# Tuning a minibinder against a Vibrio DeoR/GlpR regulator

The target is a DeoR/GlpR family DNA-binding transcription regulator from Vibrio. The starting binder, a helical protein of 71 residues, lays its second and third helices against a site near the target's C-terminus, where aromatic side chains sit beside acidic ones. All structures and outcomes here are computed, with a model's interface score standing in for measurement.

Target sequence, possibly one domain of the protein: MFAEERHLLILEAIEQFGKVTTDDLASQFSVTKATIRNDLKKLEAKELLDRTYGGAMSKSKIQVEVNSDSRSDTNKVDKIRIGKKCAALIQHNQVVLLDTGTTTVHIASALKDKKNLTVITNDFEIAKILELFDGIKLYFLGGFVKNQYHCTYHDYYDAVLKTLNVDIAFVGVNAINSQGAFAADISLGKTKRLMCEQATRVVVCCDGDKFNKKSLSCFVDLKGINSIVTNQLPSNYFEYNDIEFVIAE

Starting binder: MTLLERLLQDPESVRAMMRAVRRQMKRIRKRMDEIDGQSPEGAAWKDEAEKEMDELFAIARALSRILTRLQ

Predicted starting complex, target first:
């Protein structure tokens, strides 16, 4: 049996049963456990499943968080355009929350000429960019590092963020639909929710691939969102309340 | 300059057009959800409604691009 054929059958088994073990797959296909582990490693690298202790499980229809390097390479031109359009929504003399994200990092890159901004972020790549800009007073939200995601998270943010009044927040999403905006990680979802709660204006930043999907944690419903900056208007945009879409082309 | 061209240069006029298109698309979607596609008449109505939805969406895309350029 060729490896490609075996890979398809592994994916079918995961779709049917939700998870599989290395031992069961090795027995089923009459191959070594080492062969199955290599197969699962290749399929995980293609993001078709999640490896577990002793096996693999489905990537559910719920959108999952991918690491920062993989997220950064996807649709990079569109993310730069979205970032520039978001930066154009920022006025001088504002207090701005920038969420972690491969899209929101491009907002930071576009703030060089803004004056008298206070920027609050939990993303240390964003912080590194903004530290170089004379017009920006940077407040970095420290805490536990989420390894491979270039950001911090923690419940301790509550004490600091709740004392702040923020003009505008830019948040990334793993998914968004008519229910609201979603994060794939509970801890990041809690931080995103708090950012939305402290801002007068909430702007979601995402490419068109995020629409009409869901993920683990809904951190804000649609009434908590003022604008969506995206590269593509979704065909069912009318289901997104009266949210103003800003198209980054 | 025509009246339409003047309206398309005013952000509030474009927002009003966007709201009207959104409202009509919501109305059509609600009616499509209420009509079961099991009858031939219901299925035919849904086919024509999908065509109207496609046209309204094309208008919405155009208006959203105009609004973005005005802002």

Residues numbered above 71 belong to the target, and lower numbers belong to the binder unless stated otherwise. Helix 2 meets Tyr237 and Phe238 and forms salt bridges to Asp242 and Glu244. Helix 3 touches the same rings, the Leu233 to Ser235 loop, Ile247 and Glu249. Each design is made from, and compared with, the best one so far, called the reference.

## Arg22 and the aromatic pair

The first design combines Arg22Trp with Met25Asp and is inferior by the score. In the reference, Arg22 lies against Tyr237 and Phe238, hydrogen-bonds to the backbone of Asn241 and Ile243, and pairs with Asp242, while Met25 covers both rings. Tryptophan cannot reproduce that polar network, and aspartate puts a charge beside nonpolar surface. Either could be costly, but the mutant cannot be placed reliably, so this is inference.

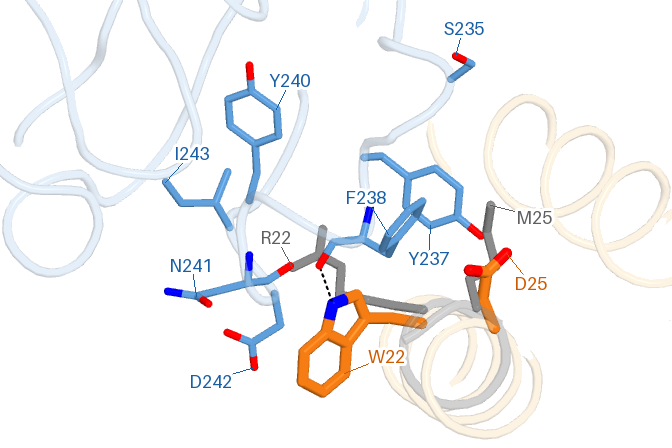
Arg22Trp and Met25Asp near target Tyr237, Phe238 and Asp242, with old side chains in gray, new ones in orange and target residues in blue. Here and below, any dashes link polar atoms that lie close in one sampled model; the text goes by what most predictions agree on, which may be fewer bonds.

Arg22His with Phe57Tyr is also expected to reduce affinity. Histidine is shorter than arginine and mostly neutral, and tyrosine adds a hydroxyl to a ring that rests on Leu233, Pro234, Ser235 and Tyr237. The binding geometry is again uncertain, leaving no new contacts to interpret.

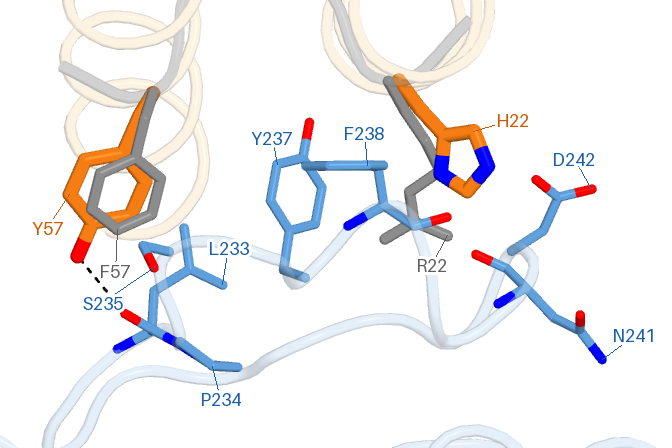
Arg22His and Phe57Tyr beside target Leu233, Pro234, Tyr237, Phe238 and Asp242.

Pairing Arg15Leu with Ala60Val leaves the score essentially unchanged. Leu15 gives up the salt bridge to Glu244, while Val60 touches Tyr237 as alanine does. Elsewhere, Arg22 gains hydrogen bonds to the target backbone and Thr68 loses its bond to Ile247. These changes may offset each other, and neither mutation is kept.

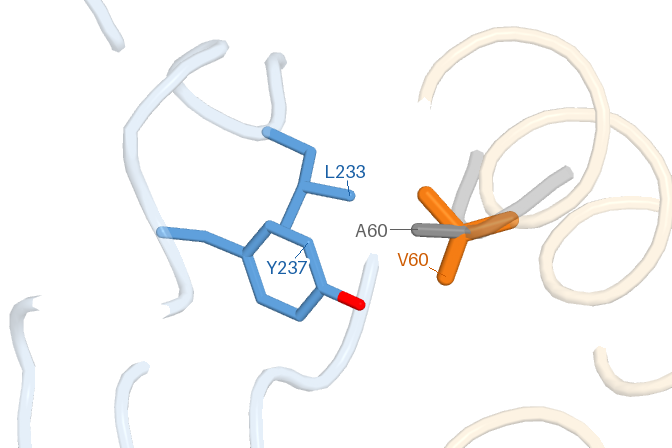
Ala60Val next to target Leu233 and Tyr237.

Arg22His with Arg29Lys scores about level with the reference. His22 loses the Asp242 salt bridge but stays against both rings and hydrogen-bonds to the backbone of Phe238 and Asn241. Lys29 preserves the contact with Phe238. Histidine can therefore be tolerated here, which casts suspicion on Tyr57 in the earlier pairing.

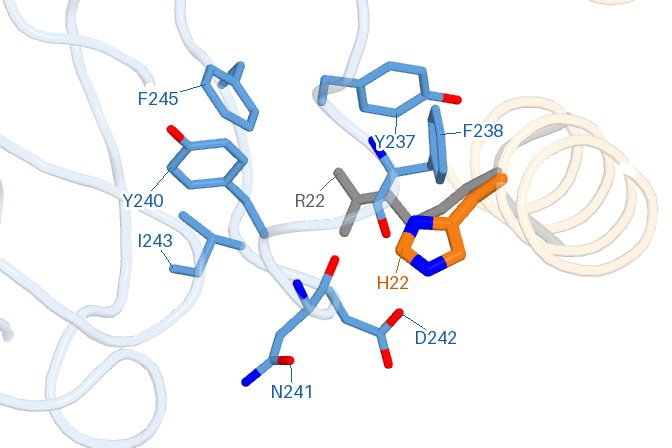
Arg22His among target Tyr237, Phe238, Asn241 and Asp242.

Arg29Lys with Met53Leu likewise makes little difference to predicted affinity. Lys29 still reaches Phe238, but the shorter, branched Leu53 loses methionine's hold on that ring, and the binder shifts on the target. The starting design remains the reference.

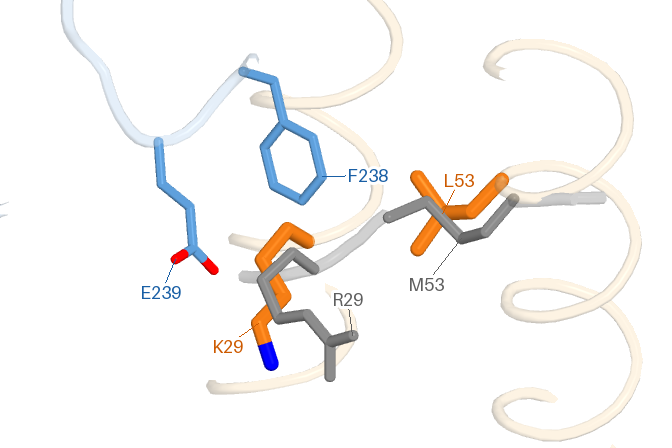
Arg29Lys and Met53Leu near target Phe238 and Glu239.

## Helix 3 and its neighbours

The design carrying Lys46Leu and Phe57Ile is far superior by the score and becomes the reference. Lys46 has no stable partner, whereas Leu46 rests against target Arg37, whose side chain offers a hydrocarbon stem as well as a charge. Ile57 keeps Ser235 and Tyr237 but lets go of Leu233 and Pro234.

The interface also spreads across the target's N-terminal region: Arg29 and Met32 meet target Tyr53, and Gln38 hydrogen-bonds to the backbone of target Ala34. Removing a positive charge near target Arg37 plausibly allows this approach, although the two mutations are not tested separately.

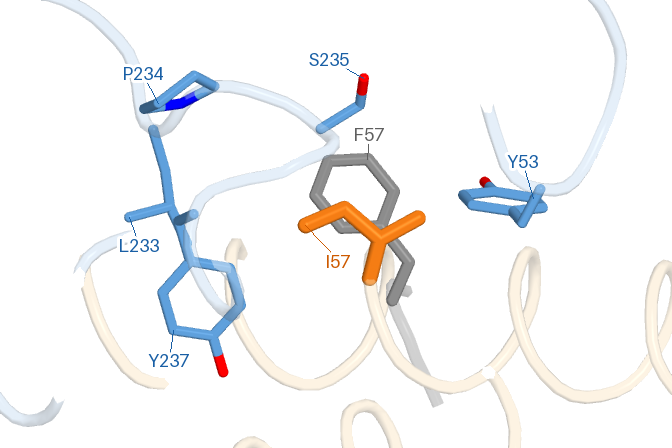
Phe57Ile, with the old binder laid onto the new pose, near target Tyr53, Leu233, Ser235 and Tyr237.

Arg22Phe with Met53Tyr is expected to reduce affinity sharply. In the new reference, Arg22 bonds to the backbone of Asn241, Asp242 and Ile243, and Met53 touches both target Tyr53 and Phe238. A phenylalanine side chain cannot donate hydrogen bonds, and a rigid tyrosine may fit between the target rings less easily than flexible methionine. No dependable pose emerges to confirm either idea.

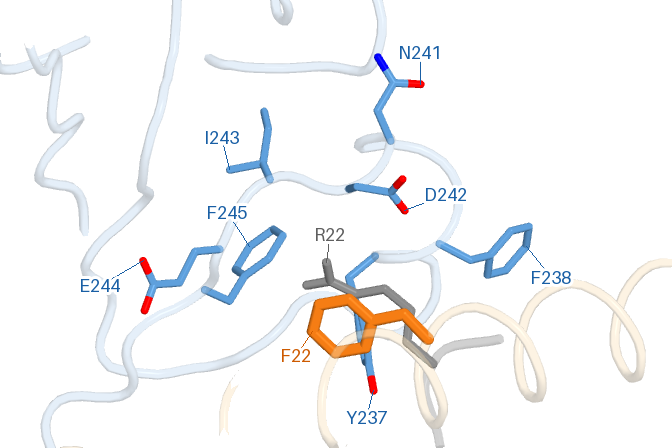
Arg22Phe beside target Tyr237, Phe238, Asn241, Asp242 and Ile243.

Met53Leu with Ile57Tyr is inferior by the score. Leu53 keeps target Tyr53 but loses Phe238, so it no longer links the two regions. Tyr57 reaches Leu233 and Pro234 and bonds to the Leu233 backbone, yet leaves Tyr237, while the polar contacts of Arg22 rearrange. The new hydrogen bond apparently does not repay the reduced coverage of the aromatic pair.

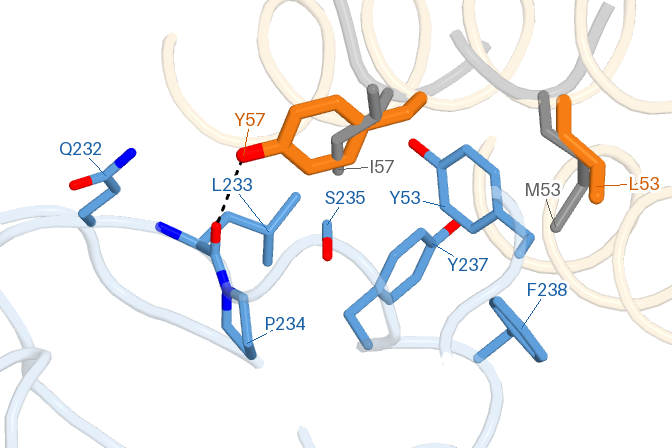
Ile57Tyr and Met53Leu with target Tyr53, Leu233, Pro234, Tyr237 and Phe238.

Arg29Lys with Asp54Glu is expected to reduce affinity, so the reference stands. Both mutations conserve charge, but both loosen the grip on target Tyr53. Lys29 retains only Phe238, and Glu54 merely grazes the tyrosine to which Asp54 hydrogen-bonds. Side-chain length and shape seem to matter here even when charge is constant.

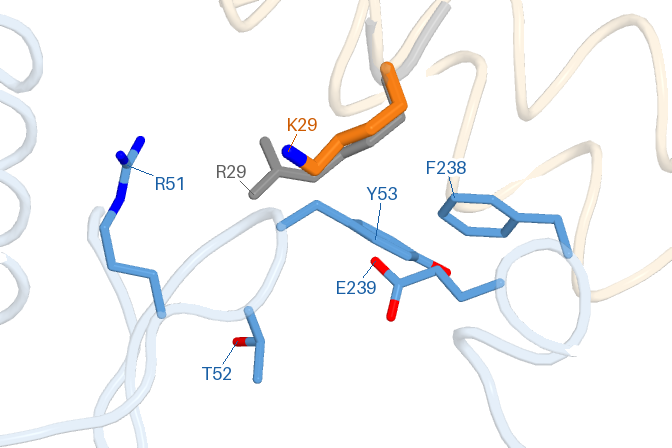
Arg29Lys near target Arg51, Thr52, Tyr53 and Phe238.

Combining Met53Tyr with Ser64Phe gives a design that is far inferior by the score. The binder's new Tyr53 keeps methionine's aromatic partners and bonds to the Ser235 backbone. Phe64 contacts Leu233, Tyr237, Glu244 and Phe245, where serine only brushes Ile247. These added contacts do not explain the drop. Arg22, however, loses its packing against Tyr237 and its bonds to the Asp242 and Ile243 backbone, suggesting that bulk on helix 3 unseats helix 2.

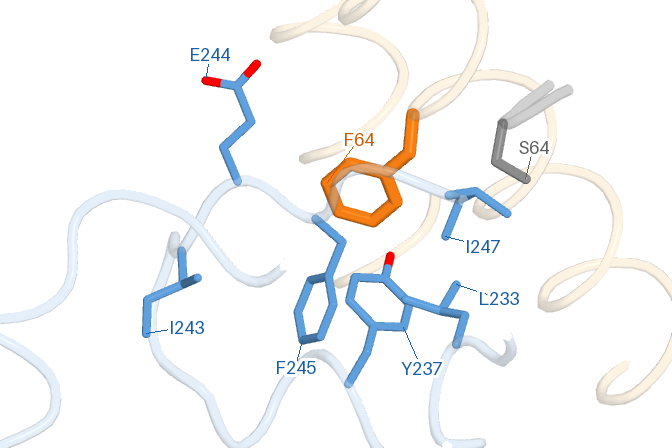
Ser64Phe among target Leu233, Tyr237, Glu244, Phe245 and Ile247.

Asp54Glu with Ile57Phe is expected to enhance affinity, and both mutations enter the reference. The restored Phe57 spans Leu233, Pro234, Ser235 and Tyr237, a stretch that isoleucine and tyrosine each cover only in part. Glu54 trades the hydrogen bond to target Tyr53 for packing. Arg22 regains its salt bridge to Asp242 as Lys26 loses its own. Since Glu54 also appears in an inferior design, the broad phenyl ring is the likelier contributor.

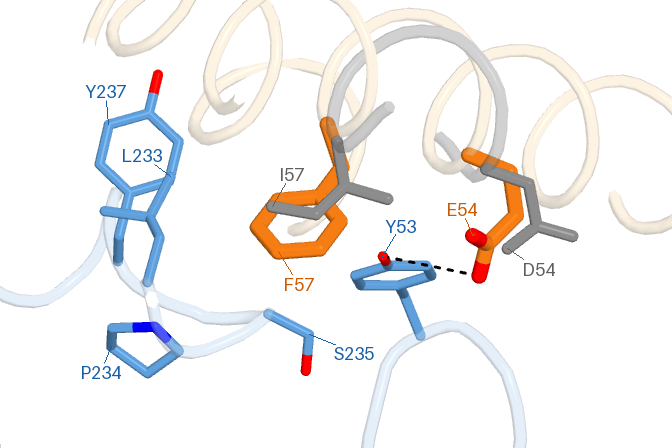
Ile57Phe and Asp54Glu beside target Tyr53, Leu233, Pro234, Ser235 and Tyr237.

## The flanks of the interface

Arg15Asn with Leu46Trp is far inferior by the score. The short, neutral Asn15 hardly reaches Glu244, and the salt bridge disappears. Trp46 still touches target Arg37, but Arg29 loses both target Tyr53 and its bond to the backbone of target Arg51. An earlier design sheds the Arg15 bridge at no net cost, so crowding by tryptophan is a reasonable, though unproven, explanation.

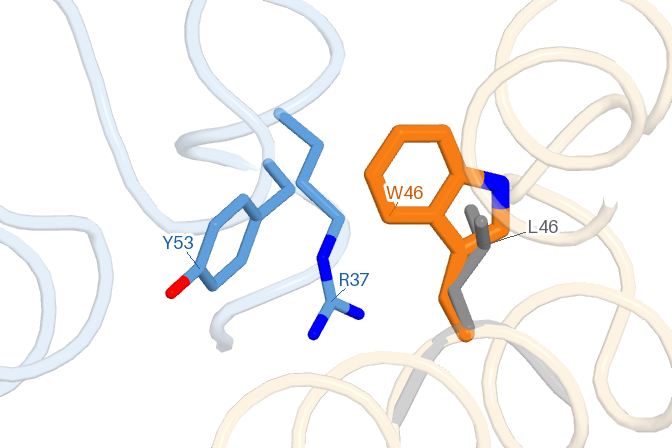
Leu46Trp next to target Arg37 and Tyr53.

Met18Glu with Ser64Val is superior by the score, and both are carried forward. Where Met18 simply leans on Tyr237, Glu18 forms a hydrogen bond to it, a natural role for a carboxylate beside tyrosine. Val64 keeps serine's contact with Ile247 and adds Phe245, offering that strand nonpolar surface without the bulk of phenylalanine. Lys26 takes over the Asp242 salt bridge from Arg22. Either mutation, or both, may account for the gain.

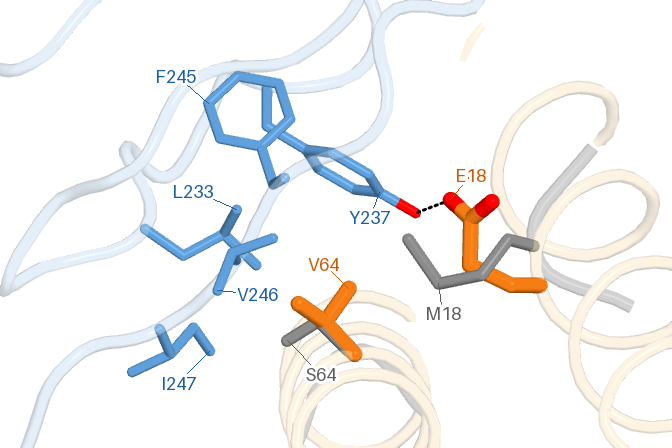
Ser64Val and Met18Glu near target Tyr237, Phe245 and Ile247.

## Arg29 and the target's Tyr53 loop

Arg29Asp with Phe57Ile is expected to reduce affinity. Arg29 bonds to the backbone of target Arg51 and lies along target Thr52, Tyr53 and Phe238. Asp29 keeps Phe238 and finds a salt bridge to target Arg37, but it leaves the loop and sits near the like-charged Glu239. Met32 and Gln38 also lose contacts in the target's N-terminal region, and Ile57 again gives up Leu233 and Pro234. Losses in both regions probably outweigh the new ion pair.

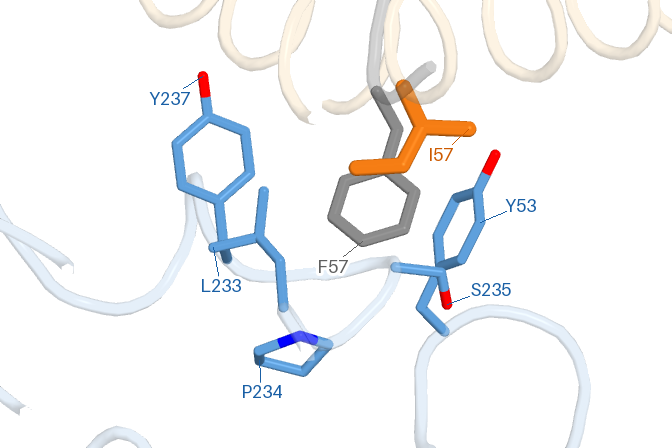
Phe57Ile with target Tyr53, Leu233, Pro234, Ser235 and Tyr237.

With Arg29Lys and Leu46Gln, the score stays about the same, and the reference is retained. Lys29 holds target Tyr53 and Phe238 but not target Arg51 or Thr52. Gln46 lies against target Arg37 much as leucine does, which suggests that moderate size and lack of charge matter more here than hydrophobicity.

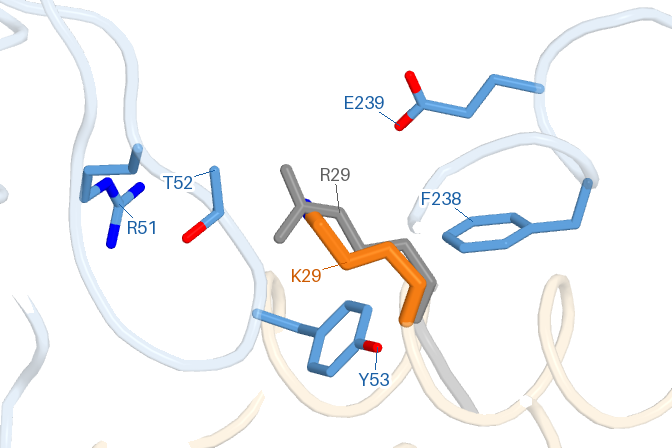
Arg29Lys beside target Arg51, Thr52, Tyr53, Phe238 and Glu239.

## The interface as a whole

The best design is the one that introduces Met18Glu and Ser64Val. It also carries Lys46Leu and Asp54Glu, with position 57 back at phenylalanine. It is far superior to the start by the score, and its interface is predicted with confidence.

Final binder: MTLLERLLQDPESVRAMERAVRRQMKRIRKRMDEIDGQSPEGAAWLDEAEKEMEELFAIARALVRILTRLQ

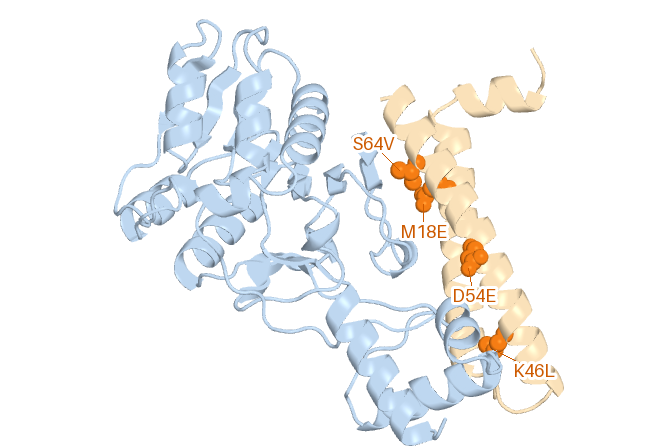
The whole final complex, with the target in pale blue, the binder in pale orange and side chains that differ from the start as orange spheres.

The predictions favor a binder that covers Tyr237 and Phe238 while also reaching target Arg37 and Tyr53. At the centre, they favor arginine at 22 for packing and hydrogen bonds to the target backbone, flexible methionine at 53, and phenylalanine at 57. Arginine at 29 links the two target regions. Histidine at 22 and lysine at 29 are tolerated only in some combinations.

On the flanks, the preferred pattern is a medium-sized, uncharged residue at 46, a small nonpolar one at 64 and a hydrogen-bond acceptor at 18. Asp47 and Glu50, which are never varied, complement target Lys33 and Arg37 in the final model.

Because mutations come in pairs, individual preferences remain inferences. With that caution, the predictions argue against large aromatics at 22, 46, 53 and 64, tyrosine at 57, and aspartate at 25 or 29, and against any added contact that pulls Arg22 or Arg29 away from its partners.